The starting design was a 90-residue minibinder that lay with its third and fourth helices against a surface formed mostly by loops on a chitinase from Alphaproteobacteria. All structures and binding changes described here were computed, and none was measured.

Target sequence: MTTAKFYDVLRSSALFPRGLTPGQVKGMEALLDAAASLAVDETAYVLATAYHETAATMQPIAEYGKGRGHKYGVPGRNGGQVPYGRGFVQTTWDVNYERTDRELGLGGRLIANYDLLLTDYELAAKAAVLGMIEGWYTTKKLADYFAGGKCDYVGARRIINGTDKAQKIAGHAAFFAKALAGAST

Starting binder: MKILEKVVKRPKYKGLFNSEESKKLLKKAQKLLDELHKEFSKKNGFDEDAYDKALKDFMNQQLYDFEKQGVTAQQLDSIVRDYYEERVKQ

The predicted pose of the binder on its target:
């Protein structure tokens, strides 16, 4: 559950210059619910990552090119499905879909239908959050950057990818953190 | 060619663009998408990753107006994906 104050701050922000759409609120609600046990800094980074990976739509979207030009852009081992990027953090490769299914206890539901990461907002949000907590994508975890009084928004980019756009995403995270902190009063 | 108009005539999009406002929005979106593809087609080598990013930016730029007309974010995402599919057949 998120407060109206958090969204009021975002509606007047440069992050959402046209305001918030119902879809953006729905996407952020799912992410906030999945991140309910995380600290403010960690939650802010989850939101900033989704903001970047979804081009600010806050929707669990897919690669439009369906992986064309990439090794993962061919039919894979799970029913011939192509393991291109889907969801809030662009889950890619058969191994990551398989791990997501296993770690969330889905019983094969996701490996039978990769598109669940596009249509099931709760599942997509849980996959994004748990994947960042447990380091599914690069072995780097939220705790590597935010535990013990540390708050390393720039370094945390490595949880999902290399260092591409690390400073830009860190700036987004700092603003989300301010909005979350303001809403806690 | 009017690829976006072809896409939205598919059965899964039936009824989404019945109003004058939504038809005007569709026409604007078609022009923007066609111009975007033309720009990427002028480049030496078609950069699939850059084009994908540009389509995501397009979706974000259009999301507010489409949702005001009752086209959900998921529907718009599906439409842009189907547009891309039709484009690569060319």
């Amino acid at each position: 559950m998120t407060t109206a104050k958090f969204y009021d701050v975002l509606r007047s922000s440069a992050l959402f210059p046209r305001g918030l759409t119902p879809g953006q609120v729905k996407g952020m609600e799912a992410l906030l619910d999945a991140a309910a046990s995380l600290a403010v800094d960690e939650t802010a980074y989850v939101l900033a990552t989704a903001y970047h990976e979804t081009a600010a739509t806050m929707q669990p979207i897919a690669e439009y090119g369906k992986g064309r030009g990439h090794k993962y852009g061919v039919p894979g081992r799970n029913g011939g499905q192509v393991p291109y990027g889907r969801g809030f953090v662009q889950t890619t490769w058969d191994v990551n879909y398989e791990r997501t299914d296993r770690e969330l206890g889905l019983g094969g539901r996701l490996i039978a239908n990769y598109d669940l990461l596009l249509t099931d907002y709760e599942l997509a949000a849980k996959a994004a959050v748990l994947g960042m907590i447990e380091g599914w994508y690069t072995t780097k975890k939220l705790a590597d950057y935010f535990a013990g009084g540390k708050c390393d928004y720039v370094g945390a980019r490595r949880i999902i990818n290399g260092t591409d756009k690390a400073q830009k995403i860190a700036g987004h995270a700092a603003f989300f953190a301010k909005a979350l902190a303001g809403a806690s009063t | 060619m009017k690829i976006l108009e072809k896409v939205v005539k598919r059965p899964k999009y039936k009824g989404l663009f019945n109003s004058e406002e939504s038809k005007k929005l569709l026409k604007k979106a078609q022009k923007l998408l066609d111009e975007l593809h033309k720009e990427f087609s002028k480049k030496n080598g078609f950069d699939e990753d850059a084009y994908d990013k540009a389509l995501k930016d397009f979706m974000n730029q259009q999301l507010y107006d489409f949702e005001k007309q009752g086209v959900t974010a998921q529907q718009l995402d599906s439409i842009v994906r189907d547009y891309y599919e039709e484009r690569v057949k060319q």

Target Y64 sat at the centre, surrounded by binder L55 and K56 from helix 3 and D77, V80, R81 and Y84 from helix 4. On one flank, acidic binder residues met target K66, R68 and H70. On the other, the end of helix 3 lay against target R18, T21 and Q24.

The first variant paired D77S and R81Q in helix 4, and predicted binding improved. Serine kept the hydrogen bond to target Y64, while glutamine still touched that ring and added hydrogen bonds to the backbone of target E63 and G65. Neutral polar side chains may suit this loop, though neither mutation was tested alone. Both entered the parent sequence, the best design so far and the basis for new variants.

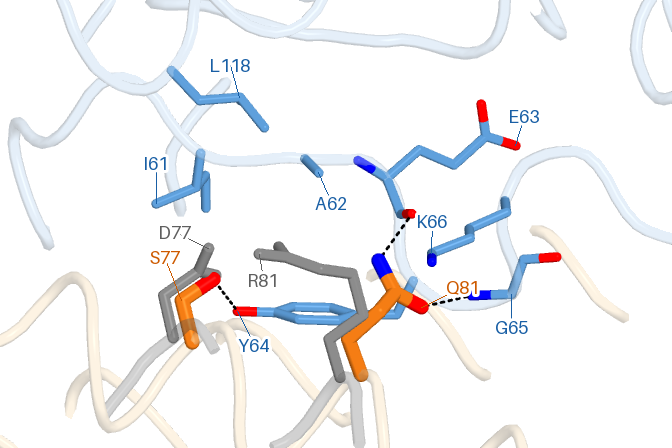
R81Q and D77S beside target E63, Y64 and G65, with old side chains gray, new ones orange and target residues blue. Only one of the repeated predictions is pictured each time, with dashes for its possible hydrogen bonds; the discussion ignores those that don't recur across predictions.

E48D with S77R was expected to reduce affinity greatly. In the parent sequence, binder E48 formed a salt bridge with target R68, and S77 hydrogen-bonded to target Y64. The variant could not be placed reliably, so lost reach at 48 and crowding at 77 remained conjectures.

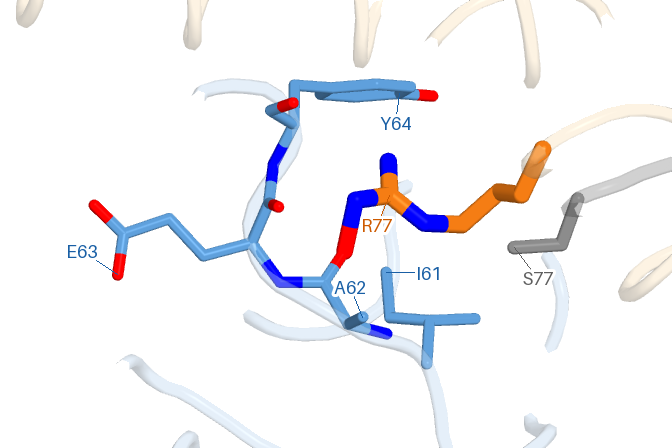
S77R with target I61, A62, E63 and Y64.

L63H and Q81A left predicted binding about the same. Histidine kept the contact with target T57 but not with T21 or Q24, and alanine gave up both backbone hydrogen bonds. Binder Y64 gained hydrogen bonds to target G19 and Q24, which may have compensated. Neither mutation was kept.

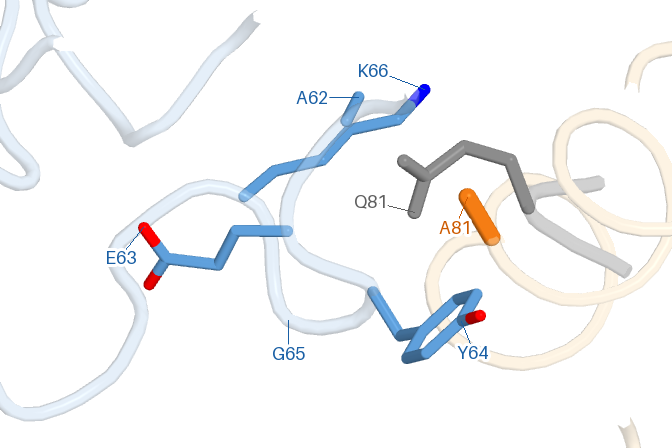
Q81A alongside target residues A62 to K66.

With K56L and A73R, predicted binding fell sharply. Binder K56 had rested against target I61 and Y64 and hydrogen-bonded to Q90, a bond the leucine side chain cannot make. The binder adopted a different pose, with leucine against target T138 and N161, and position 73 moved from target Q59 to N96 and its surroundings.

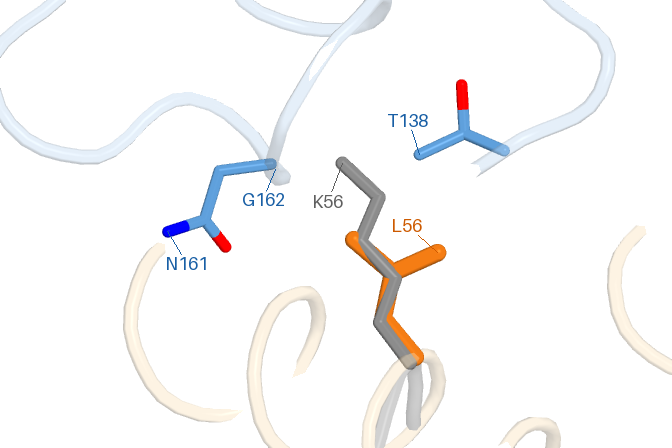
K56L near target T138 and N161, with the old binder laid onto the new pose.

Combining E48D and L55V in helix 3 strongly reduced predicted binding. Valine still touched target Y64, but the shorter aspartate lost the salt bridge to target R68. Nearby, binder D49 and D52 lost their hydrogen bonds to the same loop, suggesting that this whole flank had loosened.

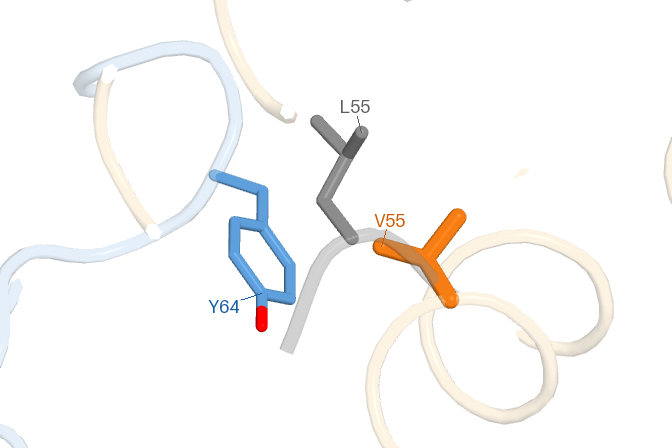
L55V next to target Y64.

L55F plus Q81R was expected to lower affinity considerably. Phenylalanine reached beyond target Y64 to A55 and I61, while arginine bonded to the backbone of target A62 and E63 instead of E63 and G65. Binder E48 lost its salt bridge, and binder K12 came near the like charge of target K66. The larger side chains may have shifted the fit.

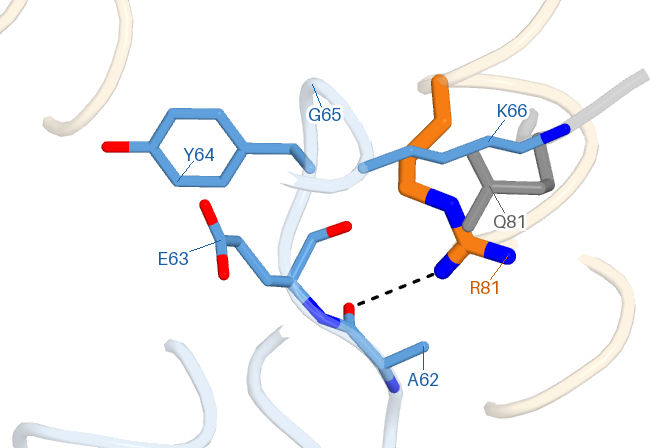
Q81R with target A62, E63 and Y64.

For D49P with Y64W, predicted binding was much reduced, and no dependable pose emerged. Binder D49 had hydrogen-bonded to target H70, and binder Y64 had lain against target R18 and T21. Proline cannot supply that bond and may have disturbed helix 3, while tryptophan may have needed more room.

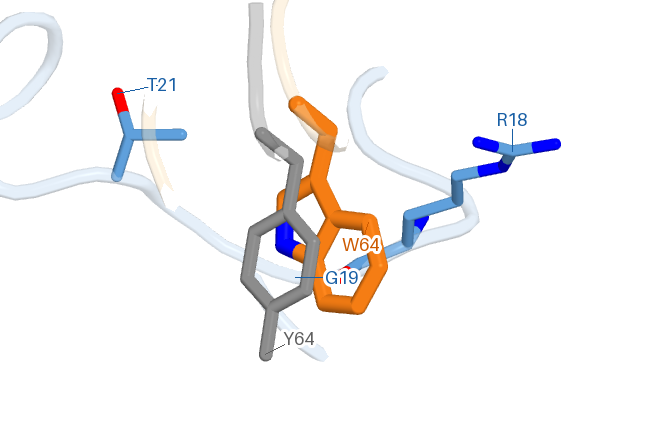
Binder Y64W near target R18, G19 and T21.

E48K and L55P together brought a large drop in predicted binding. The binder's placement was uncertain, but chemistry suggested two causes. Lysine put a positive charge where glutamate had paired with target R68, and proline put a helix breaker where leucine had packed against target Y64.

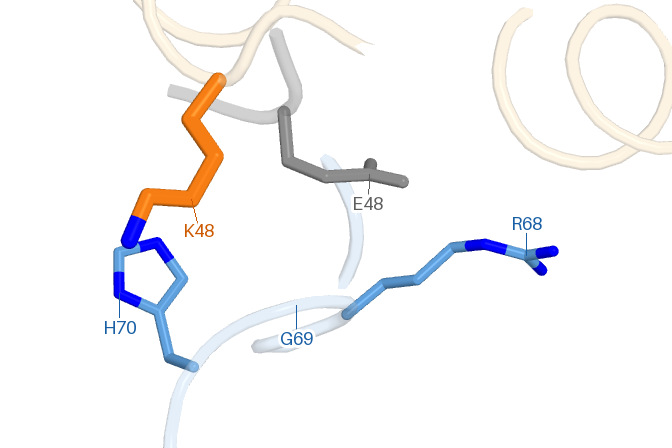
E48K with target R68, G69 and H70.

The variant carrying D49L and D52Y was expected to have far lower affinity. The two aspartates in helix 3 had hydrogen-bonded to target H70 and the backbone of target Y64. Larger, more hydrophobic residues probably suited these polar partners poorly, although there was no trustworthy pose to confirm it.

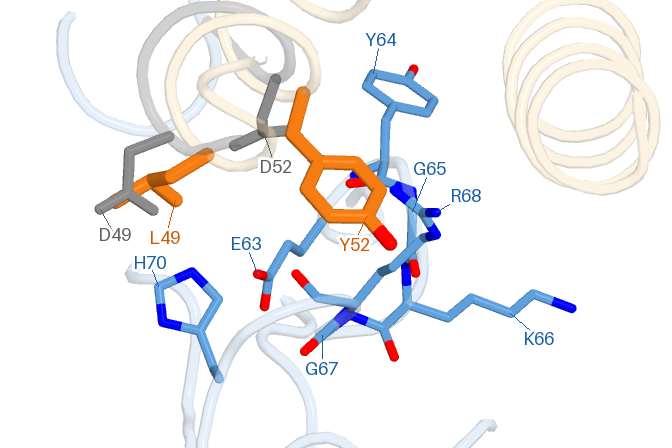
D52Y and D49L near target E63, Y64 and H70, with the variant laid onto the earlier design's pose.

A73L and V88F, at opposite ends of helix 4, were expected to enhance affinity greatly. Alanine had touched only target Q59, whereas leucine also reached T57 and I61. Phenylalanine, like valine before it, lay against target R68, and an aromatic ring offers arginine a broader face. Fuller packing at either site could explain the gain, and both mutations joined the parent sequence.

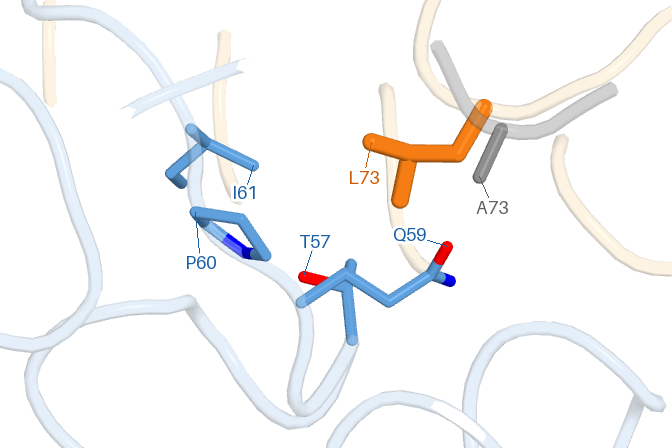
A73L among target T57, Q59, P60 and I61.

N60Y with E67V reduced predicted binding severely relative to this new parent sequence. Binder N60 had touched target A55, and E67 had touched target T21. Tyrosine may have been too bulky, or valine a poor fit for a helix facing polar residues, but the complex was too uncertain to tell.

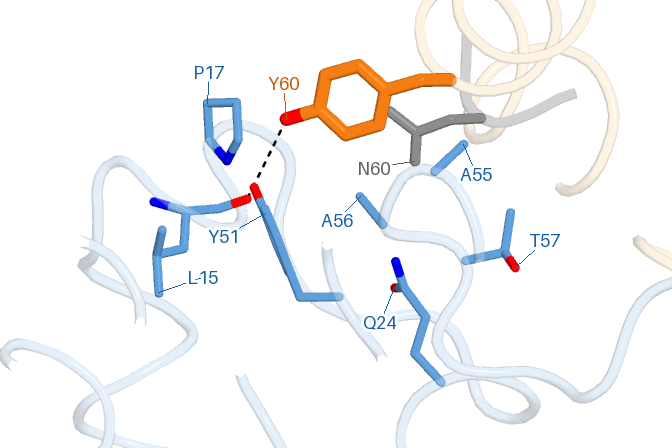
N60Y near target Q24, A55, A56 and T57.

Introducing Q74K and the reversion S77D weakened predicted binding by a wide margin. Binder Q74 had hydrogen-bonded to target Y121 and the backbone of P60, whereas lysine found no lasting partner. Aspartate retained serine's contacts with target Y64, so the visible loss was at 74, though the restored charge at 77 may also have mattered.

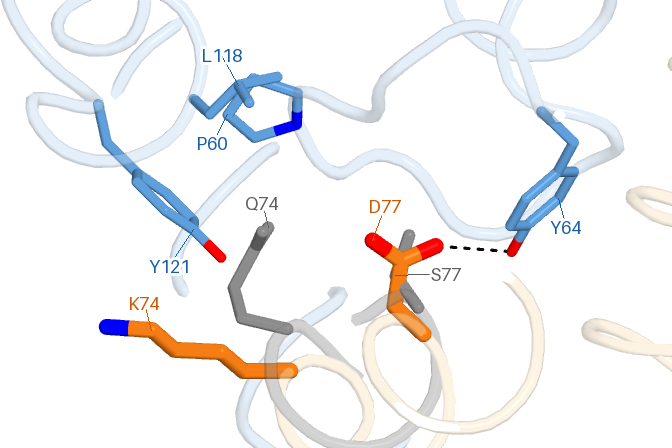
Q74K and S77D with target P60, Y64, L118 and Y121.

E67L and V80E were expected to reduce affinity substantially. Binder E67 had rested on target T21, and V80 on the ring of target Y64. No convincing pose was found. Burying a charge beside that ring was one plausible cost, and losing a polar residue at 67 was another.

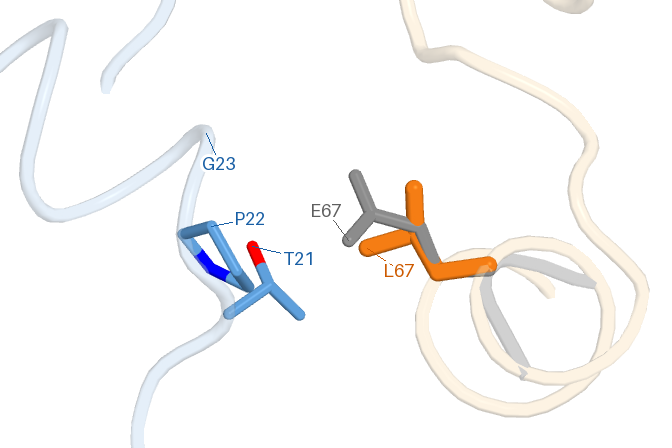
E67L near target T21, P22 and G23, with the variant laid onto the earlier design's pose.

After K56V and D65S in helix 3, predicted binding was far weaker. Valine preserved the packing against target I61 and Y64 but lost the hydrogen bond to Q90, and serine lost the salt bridge to target R18. Packing alone apparently could not make up for these polar links.

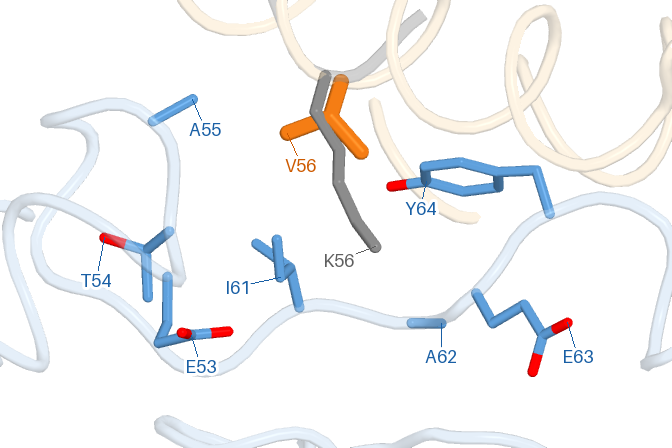
K56V beside target A55, I61 and Y64.

Pairing L55I with F88A reduced predicted binding. Isoleucine stayed against target Y64, but alanine no longer held target R68, and binder Q74 lost its bond to target Y121. This was consistent with a benefit from a large residue at 88, though the altered branching at 55 could have contributed.

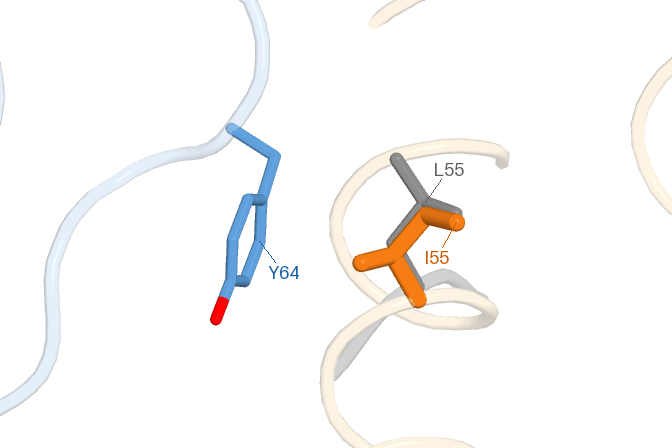
L55I next to target Y64.

Q61Y and E85Q gave a steep fall in expected affinity. Binder Q61 had only grazed target R18, and tyrosine formed a hydrogen bond to it through its own backbone. Binder E85 had no stable contact in the parent sequence, and glutamine merely brushed target K66. These contacts did not explain the result.

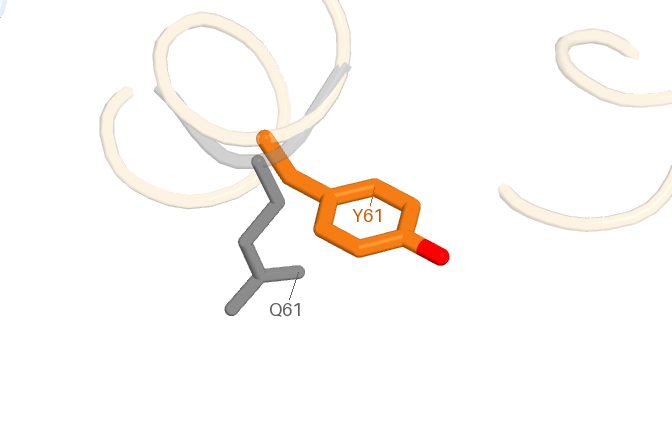
Q61Y, with no target residue close enough to be drawn.

With E67V and Q81E, predicted binding was greatly reduced, and the pose was unresolved. Valine replaced the glutamate next to target T21. At 81, glutamate lacks the amide hydrogens that glutamine can donate to the target backbone, and its charge may have been repelled by target E63.

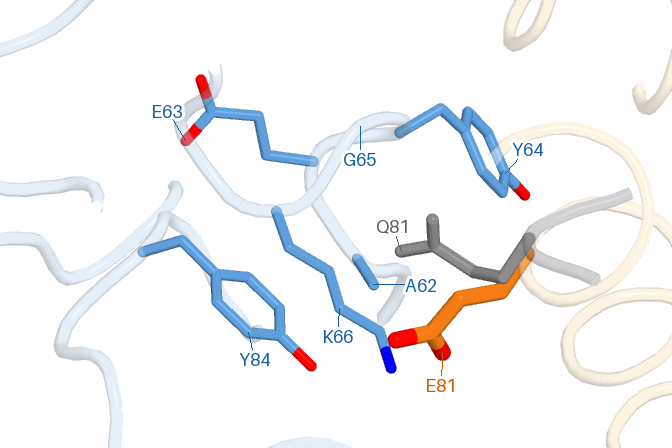
Q81E near target E63, Y64 and G65, with the variant laid onto the earlier design's pose.

The best design carried A73L, D77S, R81Q and V88F. Its interface was modelled with confidence, and its predicted binding was much improved over the start.

Final binder: MKILEKVVKRPKYKGLFNSEESKKLLKKAQKLLDELHKEFSKKNGFDEDAYDKALKDFMNQQLYDFEKQGVTLQQLSSIVQDYYEERFKQ

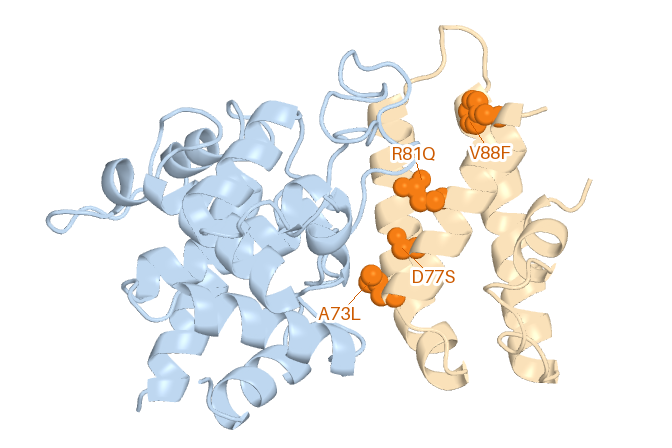
The final complex, with the target pale blue, the binder pale orange and side chains that differ from the start as orange spheres.

Overall, the predictions favored a binder that surrounded target Y64 with hydrophobic side chains at L55, M59, V80 and Y84, backed by a small neutral residue at 77 and glutamine at 81, although alanine at 81 was tolerated alongside L63H. They also favored larger hydrophobic residues at 73 and 88, against target I61 and R68. Polar links ringed this core: binder E48 to target R68, D49 to H70, D52 to the Y64 backbone, K56 to Q90, D65 to R18, and Q74 to P60 and Y121. Because mutations came in pairs, each single-position preference remained an inference. The predictions disfavored variants that removed those links, put proline in helix 3, replaced L55 or E67, or placed a charge at 77, 80 or 81.